# Designing a nanobody against a DUF2604 domain-containing protein

The target is a DUF2604 domain-containing protein from Hyphomicrobiales.

Target sequence: MKKPDKTSPEATAHATGSKNKVTLTIVVNGEPVSVEANLNAPLNTVITKALAESGNVGQPPENWELKDEAGNVLDASKKIGDLGLASGVKLFLSLKAGAAG

Starting nanobody, numbered sequentially rather than by an antibody scheme: QVQLQESGGGLVQAGGSLRLSCTYSGQSSFGSNIGWFRQAPGKERETVATINLNIGSTQYADAVKGRFTISRDNAKDTVYLEMNSLKPEDTAVYYCASFYTISSTSAVYNWGQGTQVTVSS

The two are predicted to dock like this:
């Protein structure tokens, strides 16, 4: 959310930003990428960021899915905060079945 | 790996109060949801109360609303369940779990070992 004004200078400085963020470890093609994300953002924003940071540009983000270490596919439309993912959790980004073709 | 340790169970008279504690050690890289669940003999395990540590939201089973309170110690890695106005039907083994959700209908859990709560009439 973009702040419309500039009149509240000191309320913006402290702790608020760090409380609303988590850092996720996203493994793409065996390489971990650290992605900082806002708790209010949907998890799919992490897919876009991880692909950009890892240089994986051959397939659009919608062809990828995030899995946990056990292979469960996470619903990337959910807000990161609502999922209850802890900072430092490792997720695995891979192409959906049939997309690698 | 997160280790969950429940404490505070015991025998209490109906109408009494009890506070359960769930302490998790080490750095958690599993889930930021913590919940209390209970299982009475011959029954399935059921949700009692949950707290999302990322956003602070709480949920309660209908049977315990207004009597039980889940809370977090700001200084510690500890979650509490304060149980008031206890009834014999609250008798169960109470489990703490850490978890994260996968979808609207499913989650992945890491369970504690449980603590017995017995409410006598």

All structures and binding effects here are computed predictions, not laboratory measurements.

## 1. Asn33Ile + Ile102Leu

With Asn33Ile + Ile102Leu, predicted affinity improves greatly over the starting nanobody, and this design becomes the current lead.

In the binder's CDR1 loop, Asn33 hydrogen-bonds to the backbone of target Leu83, whereas isoleucine rests against target Gly84. In CDR3, Leu102 keeps isoleucine's contact with target Asn72 and its backbone hydrogen bond to Asp75, and also reaches target Leu74. Added nonpolar contact may help, but the pose shifts too, and neither replacement can be credited alone.

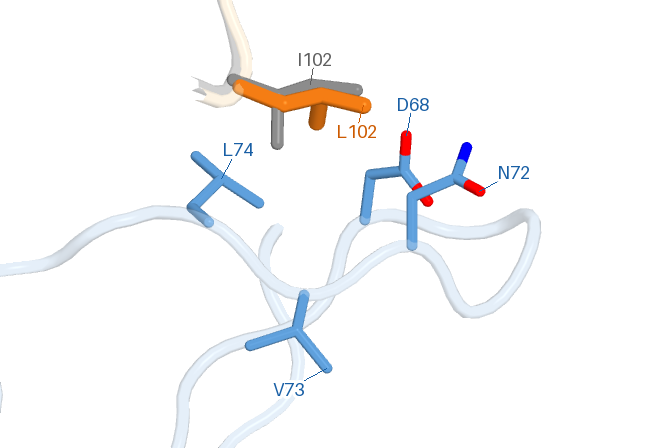
Ile102Leu near target Asn72, Val73 and Leu74, with the old binder laid onto the new pose, the old side chain gray, the new one orange and target residues blue. Each close-up shows one of several predicted models, with close polar atoms joined by dashes; the text goes by what most predictions agree on, which may be fewer bonds.

## 2. Gly31Ala + Ile33Arg + Asn52Trp + Ile55Val

Predicted affinity for the Gly31Ala + Ile33Arg + Asn52Trp + Ile55Val variant falls far below that of the current lead.

No reliable pose emerges, so we reason from the lead. There, CDR2 residue Asn52 hydrogen-bonds to the backbone of target Gly81, and Ile55 lies against the same glycine. Bulky tryptophan may not fit here, and arginine brings charge to Ile33's nonpolar contact. The cause remains unresolved.

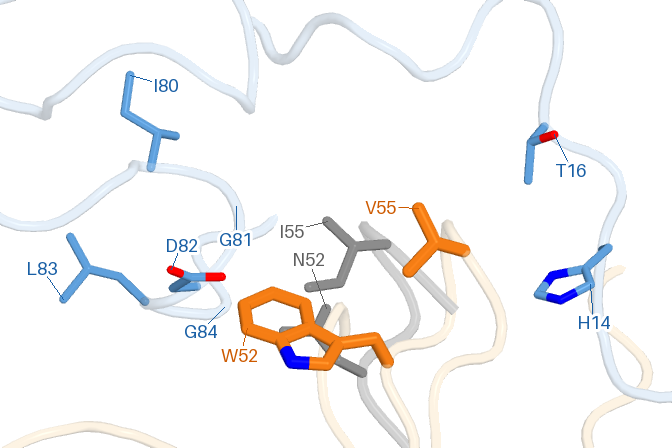
Asn52Trp + Ile55Val laid onto the earlier pose, near target Ile80, Gly81 and Asp82.

## 3. Thr101Ser + Leu102Gly

Once Thr101Ser + Leu102Gly is made, the binder is expected to grip much more loosely than the current lead.

Ser101 preserves the backbone hydrogen bond to target Leu83. Gly102, however, only grazes the target, losing leucine's packing against Asn72 and Leu74 and the backbone bond to Asp75. Removing this side chain and loosening the loop is the likelier cause. A new contact between binder Asn54 and target Gly81 does not compensate.

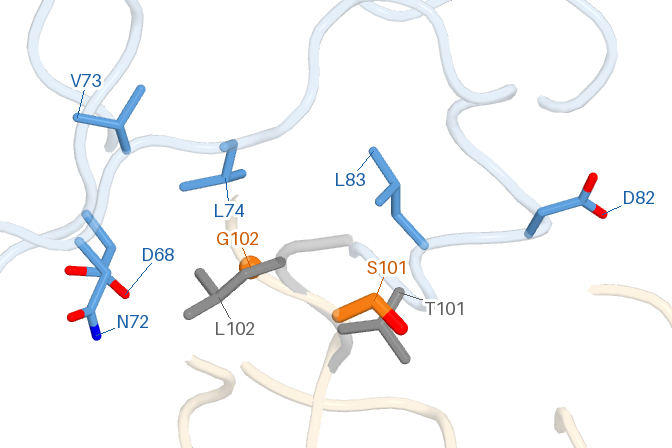
Thr101Ser + Leu102Gly near target Asn72, Leu74 and Leu83.

## 4. Ile33Tyr + Leu102Ile

For Ile33Tyr + Leu102Ile, the predicted binding verdict is neutral, and the current lead stays.

Tyr33 extends beyond target Gly84 to Asp82 and Leu83, hydrogen-bonding to the Asp82 backbone. Binder Ser32 and Thr101 add hydrogen bonds to the target backbone, though Ser32 loses contact with target Ala86. More contacts need not mean a better design. Ile102 matches leucine's contacts, including target Leu74, so reaching that residue does not require leucine.

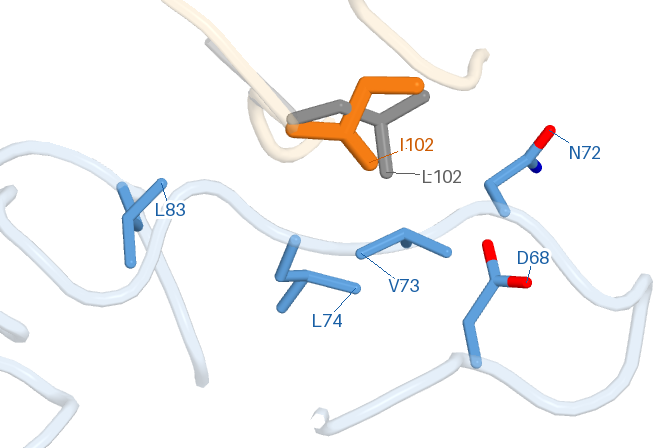
Leu102Ile near target Asn72, Val73 and Leu74.

## 5. Asn54Leu + Thr101Leu

Relative to the current lead, Asn54Leu + Thr101Leu gives a poorer predicted binder.

Leu54 in CDR2 still meets target Leu39 but cannot make asparagine's hydrogen bond to the Leu85 backbone. Leu101 keeps its backbone bond to target Leu83 and adds packing there. The pose moves: binder Ser103 gains a backbone bond to target Val73, while Leu102 loses its bond to target Asp75 and Ser32 leaves target Ala86. These losses may outweigh the gains.

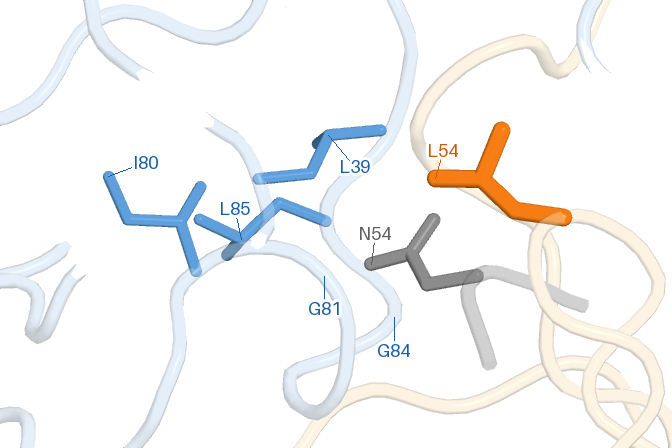
Asn54Leu near target Leu39, Gly84 and Leu85.

## 6. Phe99Met + Thr101Ile

The Phe99Met + Thr101Ile variant is predicted to bind better and becomes the current lead.

CDR3 position 99 only brushes target Gly84 with either side chain. Ile101 retains the backbone bond to target Leu83 and adds nonpolar contact with it, a plausible benefit. Yet Leu101 made that contact in a poorer design, and the pose shifts again, so this explanation is tentative.

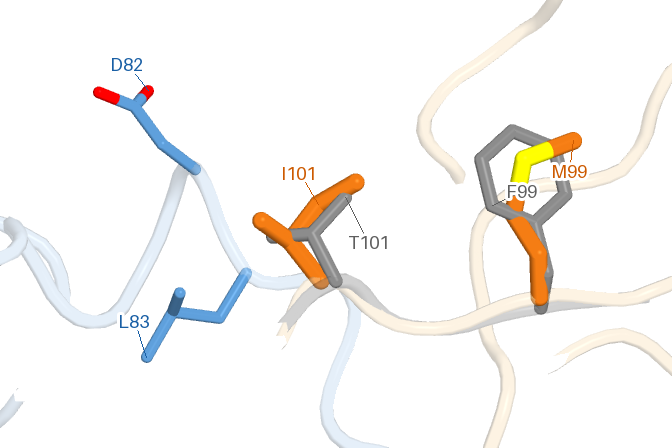
Phe99Met + Thr101Ile near target Asp82 and Leu83.

## 7. Gly31His + Asn54Met

With Gly31His + Asn54Met, computed affinity worsens sharply against the current lead.

His31 in CDR1 loses glycine's faint contact with target Gly84. Met54 stays against target Leu39 but gives up the hydrogen bond to the Leu85 backbone. The pose shifts, and binder Ser32 leaves target Ala86. Glycine permits backbone shapes that other residues resist, so an altered CDR1 may contribute alongside the lost bond.

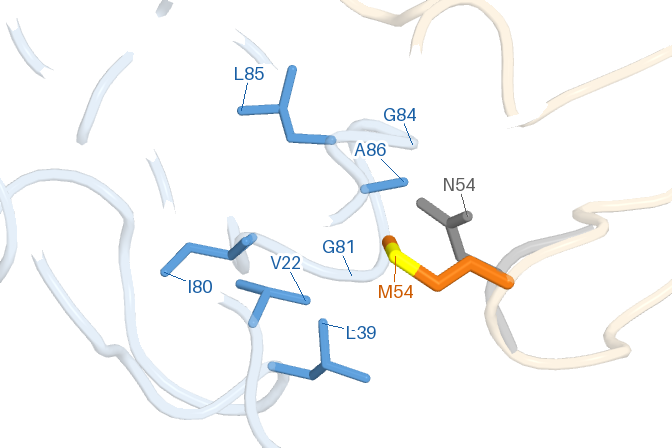
Asn54Met near target Leu39 and Leu85, with the old binder laid onto the new pose.

## 8. Ser32Ala + Thr58Ile + Met99Phe + Ile101Lys

Predicted affinity for the Ser32Ala + Thr58Ile + Met99Phe + Ile101Lys variant goes up, making it the current lead.

Ala32 keeps serine's backbone bond to target Gly84 and contact with Ala86, and now also nestles against Gly84. A small methyl group may suit this close approach. Lys101 preserves both interactions with target Leu83, plausibly using its hydrocarbon stem for packing. Position 58 in CDR2 has no lasting target contact before or after, and the restored Phe99 remains peripheral. Binder Ser104 loses its hydrogen bond to target Lys78. The gain belongs to the combination.

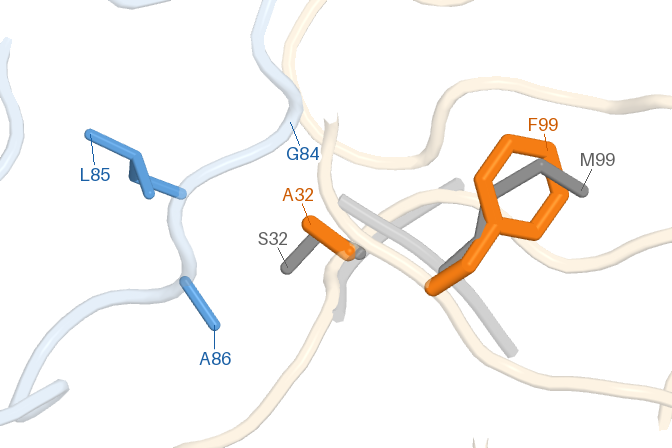
Ser32Ala + Met99Phe near target Gly84, Leu85 and Ala86.

## 9. Ser28Gly + Gly31Phe + Tyr100Ile + Ser104Asn

Once Ser28Gly + Gly31Phe + Tyr100Ile + Ser104Asn is made, the modelled grip is far looser than the current lead's.

Tyr100 in CDR3 lies against target Asp68 and Leu85 and hydrogen-bonds to Asp68. Isoleucine touches target Gly84 and Leu85 but abandons the aspartate, a plausible cost. In CDR1, Gly28 loses a faint contact with target Ser87, Phe31 only skims target Gly84, and Ala32 leaves target Ala86. Asn104 restores a hydrogen bond to target Lys78 without rescuing the design.

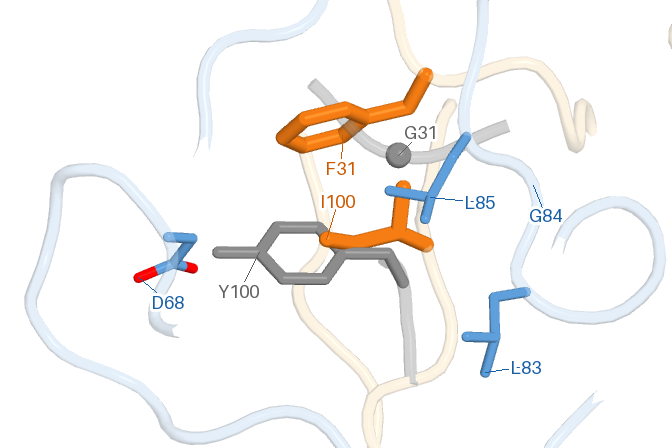
Gly31Phe + Tyr100Ile near target Asp68, Gly84 and Leu85.

## 10. Ile33Phe + Asn54Leu

For Ile33Phe + Asn54Leu, the computed verdict on binding is neutral, so the current lead is kept.

Phe33 adds target Asp82 and Leu83 to isoleucine's Gly84 contact. Leu54 keeps target Leu39 and adds Gly84 but loses the hydrogen bond to Leu85, while binder Ala32 loses target Ala86. Extra packing may offset these losses. Either way, the Asn54 hydrogen bond appears dispensable in this setting.

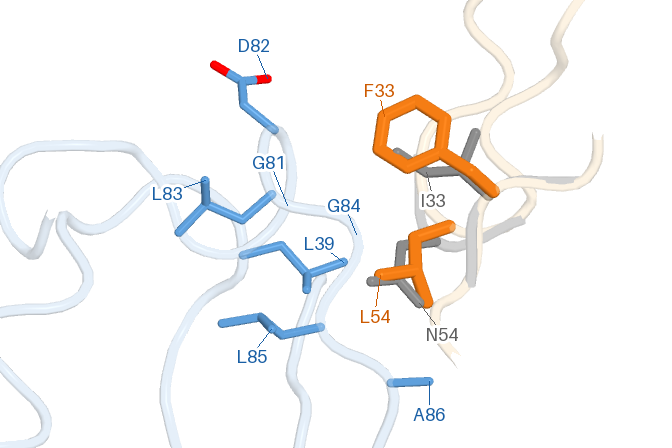
Ile33Phe + Asn54Leu near target Leu39, Asp82, Leu83 and Gly84.

## 11. Leu102Trp + Ser103Asp

Relative to the current lead, Leu102Trp + Ser103Asp makes a much poorer predicted binder.

Trp102 retains leucine's contacts with target Asn72, Leu74 and Asp75, although the pose shifts. Asp103 loses serine's light contacts with target Asp75 and Leu83. These changes hardly explain so large a drop. Tryptophan's bulk, or repulsion between the new aspartate and target Asp75, might be responsible.

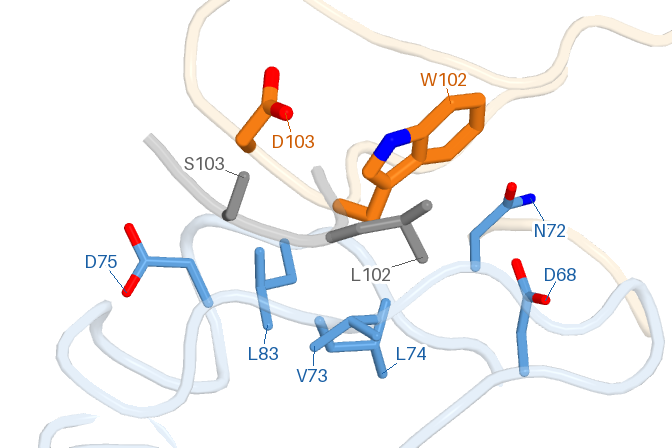
Leu102Trp + Ser103Asp near target Asn72, Leu74 and Asp75.

## 12. Ser29Met + Phe99His + Tyr100Thr + Ser103Tyr

The Ser29Met + Phe99His + Tyr100Thr + Ser103Tyr variant is predicted to bind far worse than the current lead.

Its placement on the target is uncertain. In the lead, binder Ser29, Phe99 and Ser103 make only glancing contacts, whereas Tyr100 engages target Asp68 and Leu85. Threonine is probably too short to do likewise, though the larger residues at 29 and 103 could also interfere.

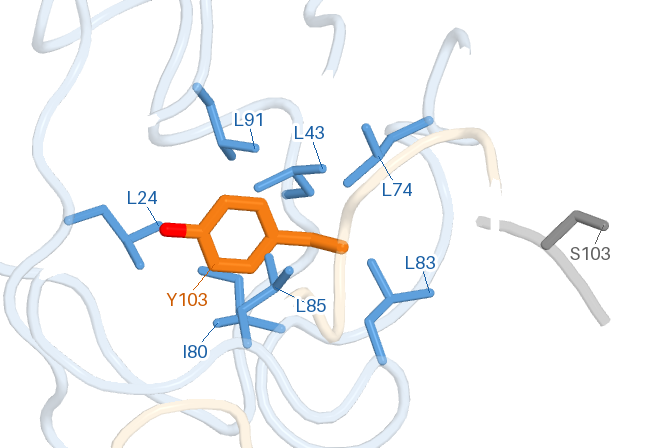
Ser103Tyr laid onto the earlier pose, near target Leu74, Ile80 and Leu83.

## 13. Ser28Leu + Leu102Asp

With Ser28Leu + Leu102Asp, expected affinity drops steeply from that of the current lead.

Again there is no dependable pose. Binder Ser28 only brushes target Ser87 in the lead, so position 102 is the stronger suspect. Aspartate would put a negative charge beside nonpolar target Leu74 and near acidic Asp68, sacrificing leucine's packing.

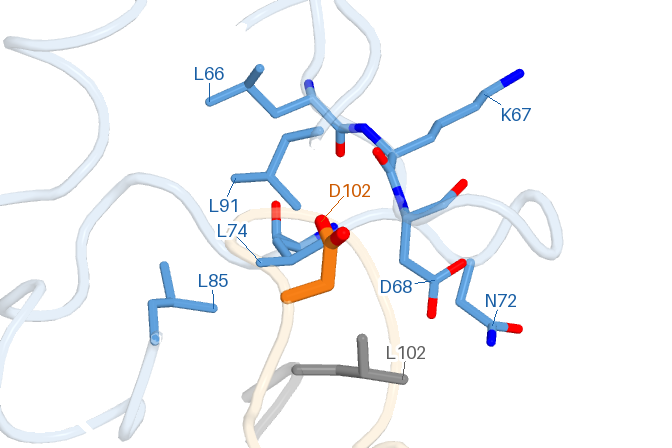
Leu102Asp laid onto the earlier pose, near target Asp68, Asn72 and Leu74.

## 14. Ala32Leu + Ser104Met

Predicted affinity for the Ala32Leu + Ser104Met variant goes down sharply compared with the current lead.

The binder cannot be placed with confidence. In the lead, Ala32 sits against target Gly84 and Ala86 with its backbone bonded to Gly84, and leucine may be too large for that spacing. Ser104 only skims target Lys78, but a contribution from methionine cannot be excluded.

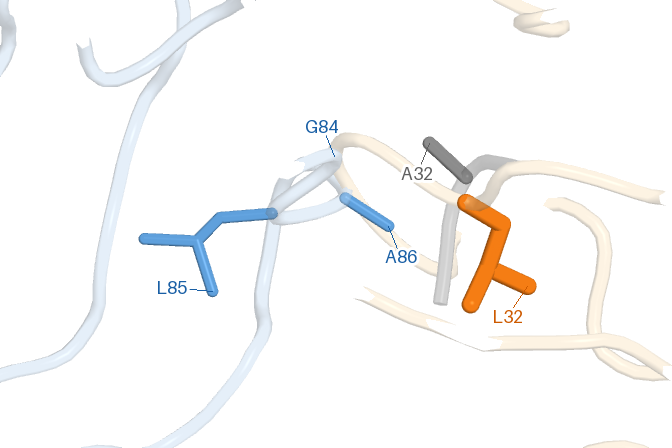
Ala32Leu laid onto the earlier pose, near target Gly84, Leu85 and Ala86.

## 15. Gly31Arg + Ser103Leu

Once Gly31Arg + Ser103Leu is made, the binder is expected to hold the target far more loosely than the current lead does.

Arg31, like glycine, only grazes target Gly84 and Ala86. Leu103 turns serine's light touch into packing against target Val73, Leu74 and Asp75, while binder Asn54 and Tyr100 gain contacts with target Gly81 and Gly84, respectively. However, Leu102 loses its backbone bond to target Asp75, and Ala32 leaves target Ala86. The added bulk may disturb how the loops sit.

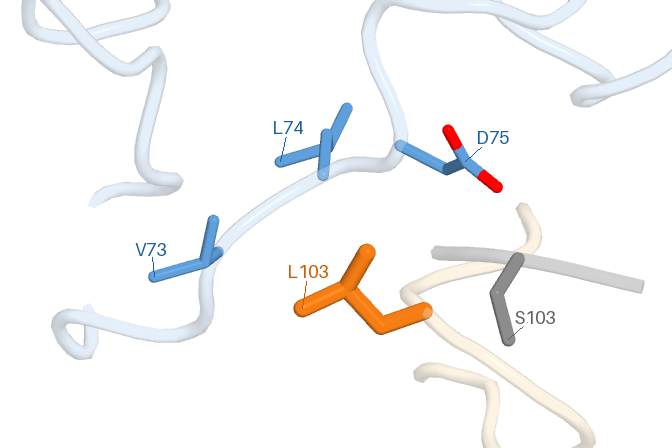
Ser103Leu near target Val73, Leu74 and Asp75.

## 16. Tyr100Arg + Ser104Arg

For Tyr100Arg + Ser104Arg, the predicted binding verdict is unfavorable against the current lead.

Arg100 forms a salt bridge with target Asp68 and keeps contact with Leu85, but loses tyrosine's packing against the aspartate. Charge pairing may not repay that loss. Arg104, like serine, only brushes target Lys78, and their like charges could also cost something.

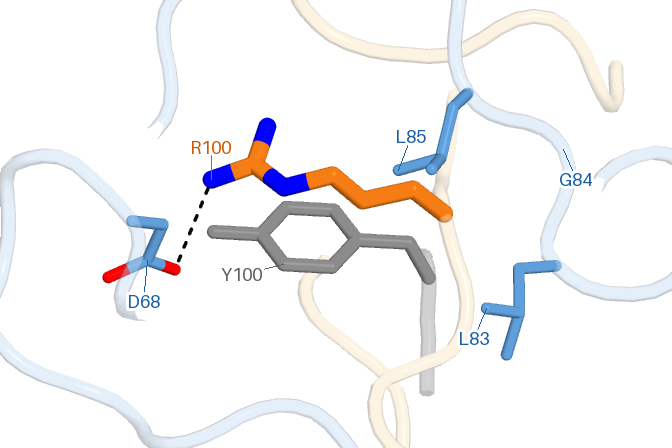
Tyr100Arg near target Asp68 and Leu85.

## What this target wants from a binder

The best design overall is design 8, which carries Ser32Ala + Asn33Ile + Thr58Ile + Thr101Lys + Ile102Leu relative to the start. Its modelled interface is confident, and its predicted binding is far better than the starting nanobody's.

Final sequence: QVQLQESGGGLVQAGGSLRLSCTYSGQSSFGAIIGWFRQAPGKERETVATINLNIGSIQYADAVKGRFTISRDNAKDTVYLEMNSLKPEDTAVYYCASFYKLSSTSAVYNWGQGTQVTVSS

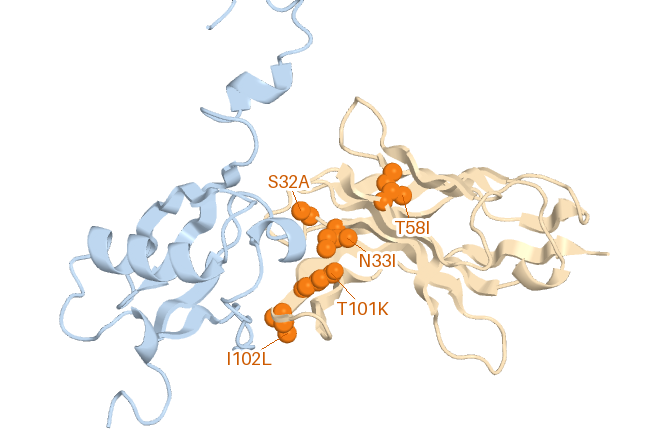
The whole final complex, with the target pale blue, the binder pale orange and side chains that differ from the start as orange spheres.

The predictions favor backbone hydrogen bonds from binder positions 32, 101 and 102 to target Gly84, Leu83 and Asp75, respectively, supported by modest nonpolar packing. Because replacements always came in groups, the individual preferences are inferences.

In CDR1, they favor a small residue at 32 and isoleucine at 33 against target Gly84, with aromatic rings at 33 tolerated. In CDR2, they support keeping Asn52 and Ile55 against target Gly81. Asn54 both touches target Leu39 and bonds to the Leu85 backbone, although leucine there can be accommodated.

In CDR3, they favor Tyr100, whose ring and hydroxyl suit target Leu85 and Asp68. Position 101 does well with isoleucine or lysine against target Leu83, and 102 with leucine or isoleucine against target Asn72 and Leu74.

The predictions argue against replacing binder Gly31 or Tyr100, putting a bulky residue at 32, using glycine, aspartate or tryptophan at 102, and adding bulk or negative charge at 103. Extra contacts alone are a poor guide, especially when they come at the expense of the backbone pairing.